# Fitting a minibinder to a mixed polar and apolar site on a PadR regulator

The site on this PadR-family transcriptional regulator from Eubacteriales posed a problem of mixed chemistry. Proline, alanine, leucine and tyrosine offered nonpolar surface, but they lay among threonine hydroxyls and side chains of both charges. A binder had to cover that surface without leaving buried polar groups unpaired.

Target sequence: MPKQALESLTESMFYLLMALTQGERCGTEITAFAAEITAGRVKIGPATLYTLLGKFEKEGLIAETSVLGCKRYYQITPAGRAAYTAECTRLQLCLQNAAAAAQGAFAPAALPGKELDAHDQSTLHPPLAAHPLPTV

Starting 80-residue minibinder: GFLERQEAELRELFREIFELNSPDAAPKHIREMIFDNEWGEAQEEIEDPEERKRAKKEYRKTFERVFREERQRAKEARAQ

This is the structural model for those sequences.
Amino acid sequence: MPKQALESLTESMFYLLMALTQGERCGTEITAFAAEITAGRVKIGPATLYTLLGKFEKEGLIAETSVLGCKRYYQITPAGRAAYTAECTRLQLCLQNAAAAAQGAFAPAALPGKELDAHDQSTLHPPLAAHPLPTV
Amino acid sequence: GFLERQEAELRELFREIFELNSPDAAPKHIREMIFDNEWGEAQEEIEDPEERKRAKKEYRKTFERVFREERQRAKEARAQ
């Protein structure tokens, strides 16, 4: 059995497909797009680029369209667009879930057993008289 | 010069490819894809068509040699 198949695209996979949603590109143009749209955060290295181009062509997500000046150009296929769109949907759901968690969805109720310990030390301090927040 | 710079870049490229994949990861059709793209970039600094034609032949020799050397290096590293 293969190790857990990836159920989502890596970031490099995502931006490679995104670059090709805008039209045909060669490898250098794909790398430039990823860097430009992310303000330099995503830099697809050449080895990663060739690995992904080969994988995506084998899987039918992209197709070579032409060779010009010894450069290969690629277009996204309908299957590739579907994979890109599915990833967009997945990312939207992730953001929705993060927002729900920030509002307390599925928060643990009480902390059973944890409240026994504020201070496991043998020294127990009685509460001091109430006092405004300690100095800053 | 040109071939020395290109050899260094190709060696780094193949070393990285074999880091990401097995030593058998670049069958012939993948190697030709890599060659076309890398030569397509490299040739842009050569303007003269005759020089470009001769440089392509030397580049191909360097490309194939570096590929074999780096694949062998990766195989030996796994055998350790």

All structures and binding effects described here were predicted by computation, not measured. Each variant was made from the reference, the best design up to that point, and compared with it. Substitutions always refer to the binder.

## Pro27→Asp

Pro27 sat in a binder loop, with no steady target contact. Replacing it with aspartate had a positive predicted effect, and the variant became the reference. Asp27 made no steady contact either, but binder His29 now lay against target Glu57 and hydrogen-bonded to it. Removing the rigid proline may have let the start of helix 2 settle differently.

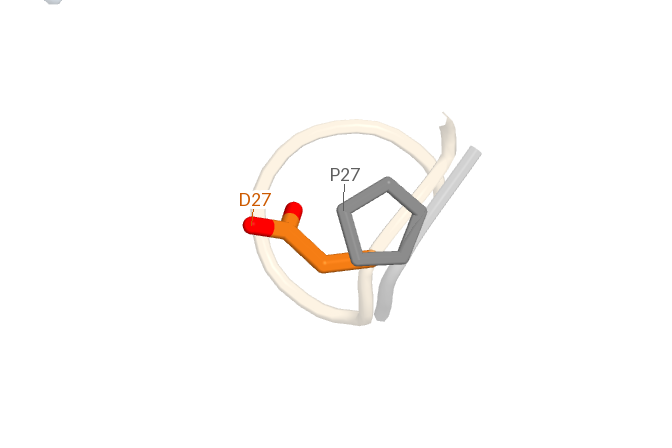
Pro27→Asp, with the old side chain gray and the new one orange; target residues, blue in close-ups, are too distant to appear here. The close-ups each come from a single predicted structure, whose polar contacts are dashed; the text follows the consensus of the predictions, so the two can differ.

## Ile30→Met

In helix 2, Ile30 only grazed target Gly54. The methionine variant outperformed the reference in silico and replaced it. Met30 rested against target Tyr50, and binder Asp27 gained a salt bridge to target Lys58. The longer, unbranched side chain probably reached an aromatic surface that isoleucine could not.

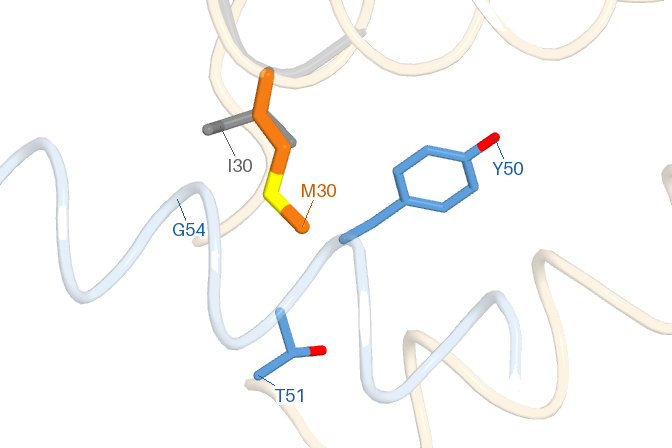
Ile30→Met beside target Tyr50, Thr51 and Gly54.

## Lys28→Glu

This charge reversal affected a helix 2 lysine with no lasting partner on the target. Its predicted effect was negative, so Lys28 stayed. Glu28 also lacked a partner, leaving the result unexplained by contacts, although a second acid beside binder Asp27 may have been unfavorable.

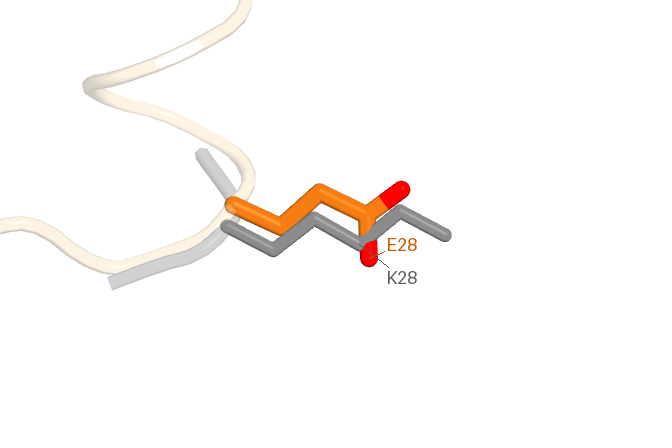
Lys28→Glu, with no target residue near enough to draw.

## Ile17→Val + Ala25→Gly + Asp36→Gly + Glu38→Leu

Ile17 in helix 1 contacted target Ala47, and loop residue Ala25 brushed target Lys58. In helix 2, Asp36 formed a salt bridge with target Arg72, while Glu38 lay against target Tyr50 and hydrogen-bonded to it. The combination underperformed in silico and was dropped.

Val17 still met Ala47, but Gly25 had no steady contact and Gly36 only skimmed target Cys70 and Lys71. Leu38 touched Tyr50 without the hydrogen bond, and binder Met30 lost that ring. Missing polar interactions or the flexibility of glycine could have been responsible, but no substitution was isolated.

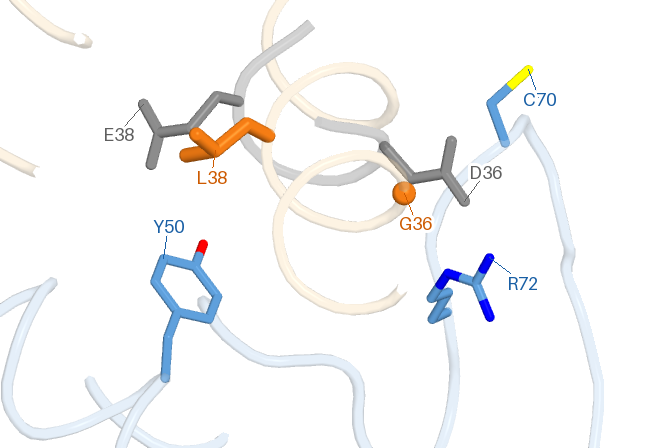
Asp36→Gly + Glu38→Leu with target Tyr50, Cys70 and Arg72.

## Ala25→Phe

Ala25, marginally in contact with target Lys58, was exchanged for an aromatic residue. The predicted effect was neutral, and the reference stood. Phe25 leaned on target Thr51, and binder Met30 gained contact with target Gly54, so added contact alone did not ensure an advantage.

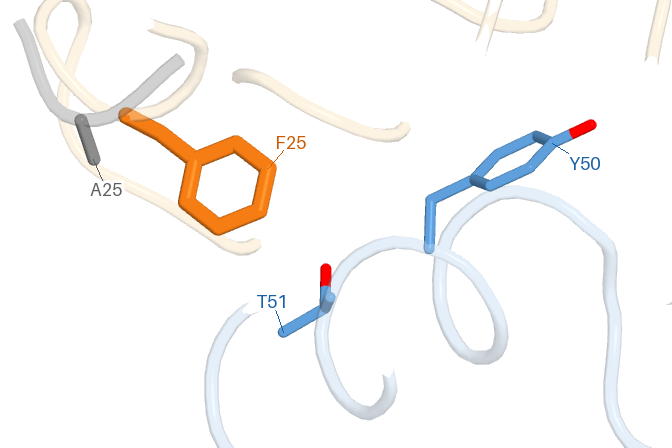
Ala25→Phe near target Tyr50 and Thr51.

## Ala55→Ile

Binder Ala55 lay in helix 3 and did not engage the target. The isoleucine variant performed comparably in silico and was not kept. The larger side chain found no steady target contact either, which probably explained the indifference.

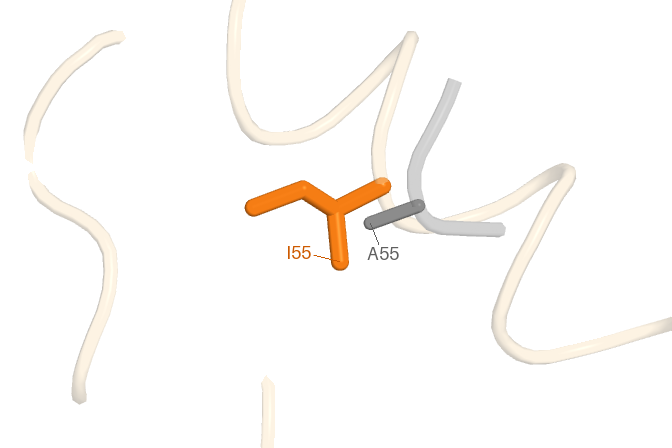
Ala55→Ile, with no target residue in drawing range.

## Ile17→Leu + Glu19→Arg + Ala25→Phe + Asn37→Phe

In helix 1, Ile17 met target Ala47 and Glu19 had no regular partner. Ala25 grazed target Lys58, while Asn37 in helix 2 touched target Tyr50 and hydrogen-bonded to the backbone of target Arg72. This variant outperformed the reference in silico, and all four substitutions were carried forward.

Phe37 fitted against target Gly27, Thr28 and Tyr50, and Phe25 against target Thr51 and Lys55. Leu17 made only glancing contacts, and Arg19 no steady ones. Binder Glu16 and Asn21 gained close contact with target Ala47 and Thr51, respectively, while binder Glu44 lost its salt bridge to target Lys71. Burying aromatic surface plausibly outweighed the polar losses. Credit belonged to the set, however: only Phe25 had been tried alone, and it had been neutral.

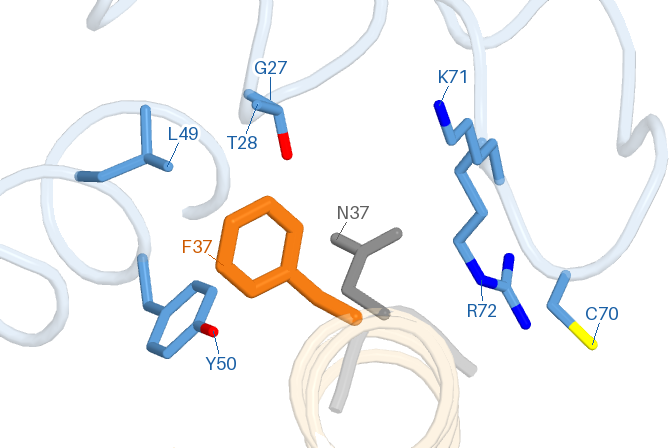
Asn37→Phe among target residues including Gly27, Thr28, Tyr50 and Arg72.

## Glu38→Tyr

Glu38 still held target Tyr50 through a hydrogen bond and side-chain contact. With tyrosine in its place, the predicted effect was strongly negative, and glutamate was retained. Tyr38 only brushed target Pro46 and Tyr50, while binder Leu13 and Met33 both lost contact with Tyr50. The bulky ring apparently sacrificed the hydrogen bond and disturbed the surrounding fit.

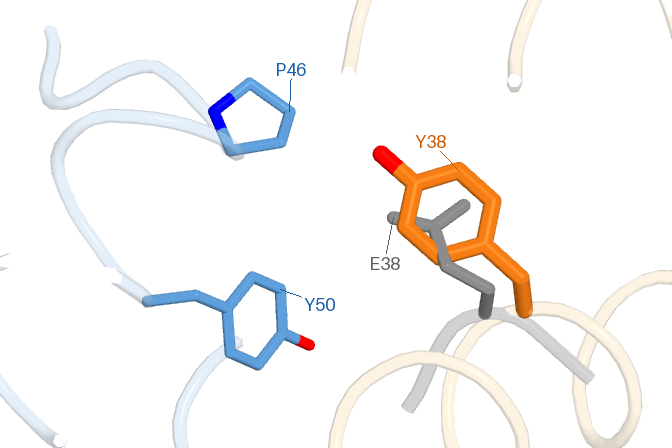
Glu38→Tyr next to target Pro46 and Tyr50.

## His29→Arg

Early in helix 2, His29 hydrogen-bonded to target Glu57. Arginine left the design roughly level in silico and was not adopted. Arg29 formed salt bridges with target Glu57 and Glu64 but also approached target Arg72, whose like charge may have cancelled the benefit.

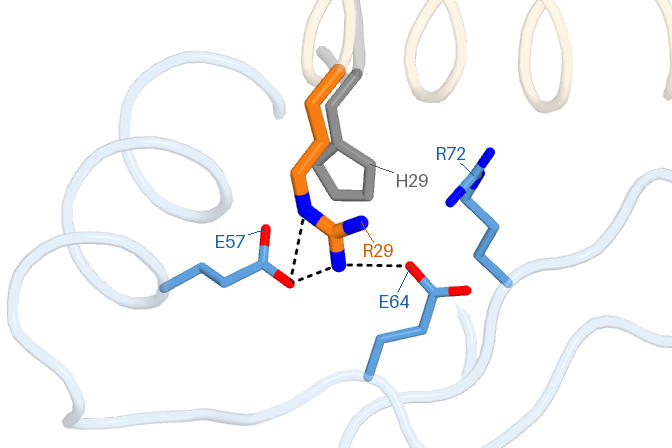
His29→Arg with target Glu57, Glu64 and Arg72.

## Leu13→Met + Asp36→Tyr + Phe37→Tyr + Glu38→Met

Leu13 in helix 1 covered target Pro46, Ala47 and Tyr50. Asp36 paired with target Arg72, Phe37 met target Gly27, Thr28 and Tyr50, and Glu38 hydrogen-bonded to that same tyrosine. In silico, the variant underperformed by a wide margin and was discarded.

Met13 kept Pro46 and Ala47 but lost Tyr50. Tyr36 lay against target Cys70, Tyr37 against target Thr28, Pro46, Leu49 and Tyr50, and Met38 against Pro46. Other contacts were reshuffled: binder Phe25, for instance, traded target Lys55 for Tyr50, and binder Met33 lost target Leu53. Removing both acids was a plausible cause, though the individual effects could not be separated.

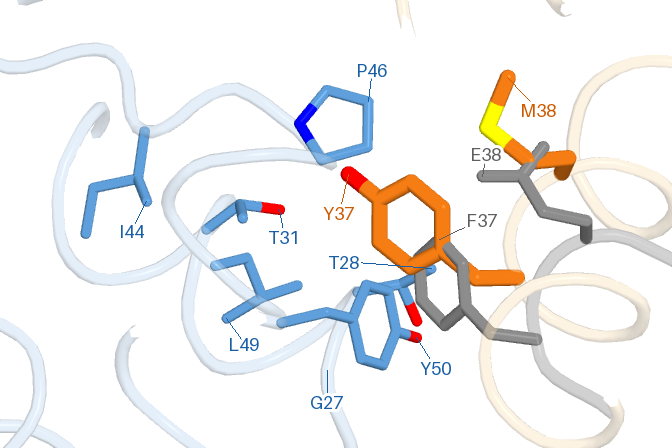
Phe37→Tyr + Glu38→Met amid target residues including Thr28, Pro46, Leu49 and Tyr50.

## Gly1→Ser

The binder's N-terminal glycine had no persistent target contact. Serine was neutral in its predicted effect and was not carried forward. It likewise found no partner, suggesting that the terminus mattered little to the interface.

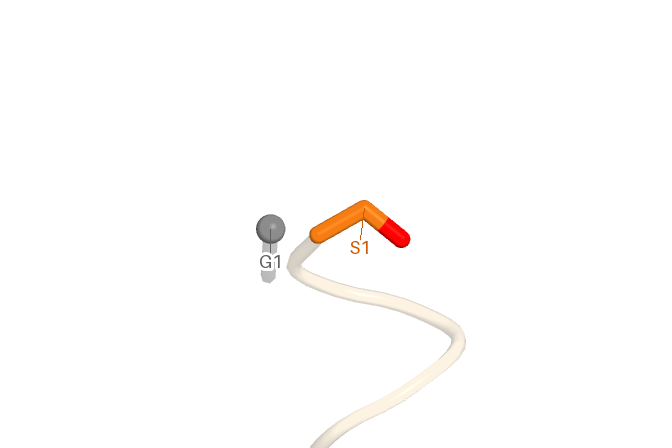
Gly1→Ser, too far from the target for its residues to be shown.

## Tyr59→Phe

This substitution removed a hydroxyl from helix 3, where Tyr59 made no steady target contact. The variant about matched the reference in silico, so tyrosine remained. Phe59 did not engage the target either, and the hydroxyl appeared dispensable for predicted binding.

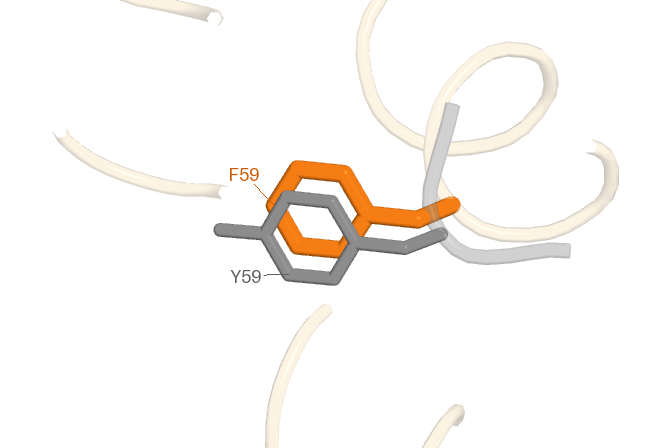
Tyr59→Phe, with no target residue close enough to include.

## Ala42→Val

Although part of helix 2, Ala42 had no stable contact with the target. Valine produced no appreciable predicted effect and was set aside. It also stayed out of contact, so its extra nonpolar surface presumably went unused.

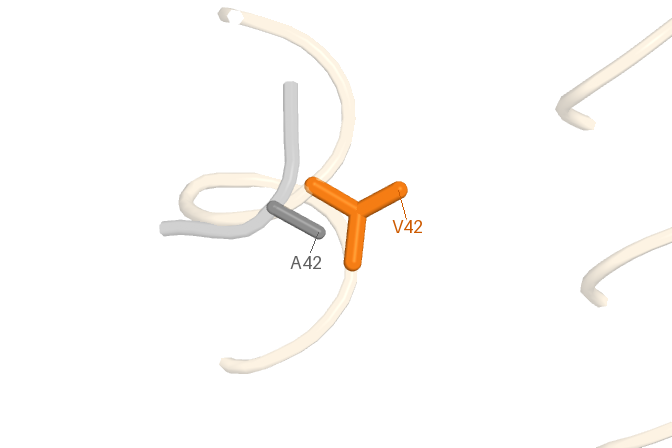
Ala42→Val, with the target beyond drawing distance.

## Met33→Phe

Met33 in helix 2 nestled against target Tyr50, Leu53 and Arg72. The phenylalanine variant underperformed severely in silico, leaving methionine in place. Phe33 kept those partners and added target Tyr74, but binder Met30 lost target Tyr50 and binder Phe25 lost target Lys55. A rigid ring may have shifted the interface where flexible methionine could adapt.

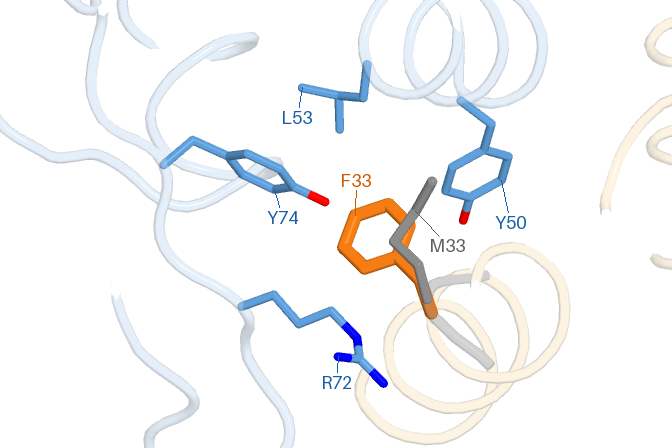
Met33→Phe against target Tyr50, Leu53, Arg72 and Tyr74.

## Arg68→Lys

Arg68 in binder helix 3 lacked a consistent target partner. The predicted effect of lysine was negligible, and the reference was unchanged. Lys68 preserved the charge and formed no steady contact, probably leaving the interface much as before.

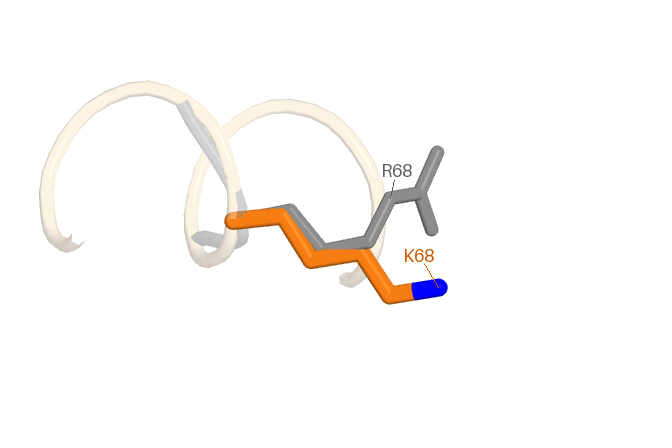
Arg68→Lys, with no target residue nearby to display.

## Asp36→Phe

Here phenylalanine replaced the aspartate that formed a salt bridge with target Arg72. The predicted effect was large and negative, so Asp36 was kept. The variant could not be placed reliably on the target, and its contacts could not be interpreted. Loss of the charge pair was a reasonable inference, consistent with the setbacks of the combinations containing Gly36 or Tyr36.

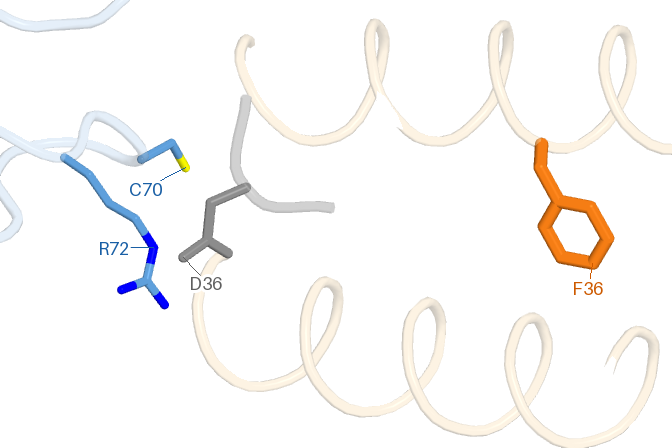
Asp36→Phe, overlaid on the reference's pose, with target Cys70 and Arg72.

## The final design and what the target wants

The best design carried Ile17→Leu + Glu19→Arg + Ala25→Phe + Pro27→Asp + Ile30→Met + Asn37→Phe. It far outperformed the starting design in silico, and its interface was predicted with confidence.

Final sequence: GFLERQEAELRELFRELFRLNSPDFADKHMREMIFDFEWGEAQEEIEDPEERKRAKKEYRKTFERVFREERQRAKEARAQ

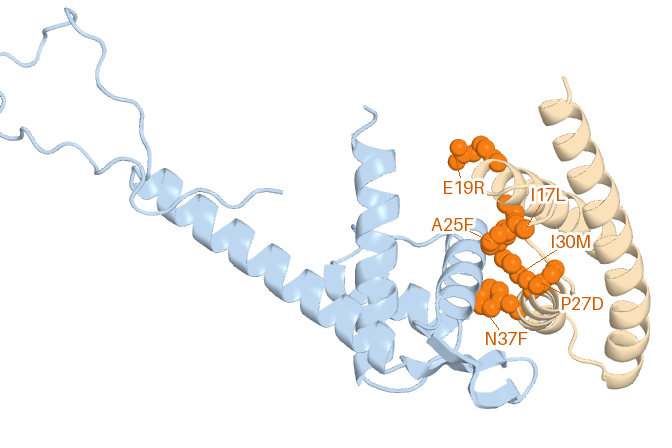
The final complex, with the target pale blue, the binder pale orange and side chains that differ from the start as orange spheres.

The predictions favored a largely nonpolar enclosure of target Tyr50, built from binder Leu13, Met30, Met33, Ile34 and Phe37. Flexible methionine was preferred to isoleucine at position 30 and to phenylalanine at 33. Around this center, binder Leu13, Glu16 and Leu20 covered target Ala47, and binder Phe25 lay over target Thr51 and Lys55. The phenylalanines at 25 and 37 were supported only as part of a set with Leu17 and Arg19.

They also favored keeping two binder acids, Asp36 for target Arg72 and Glu38 for target Tyr50, and preferred aspartate to proline at loop position 27. Binder Asn21, His29 and Glu41 supplied further hydrogen bonds to target Thr51, Glu57 and Thr28, respectively. Substitutions tried in helix 3, at the N-terminus and at position 42 made little difference. The changes to avoid, by these predictions, were glutamate at binder position 28 and, above all, aromatic replacements for Met33, Asp36 or Glu38.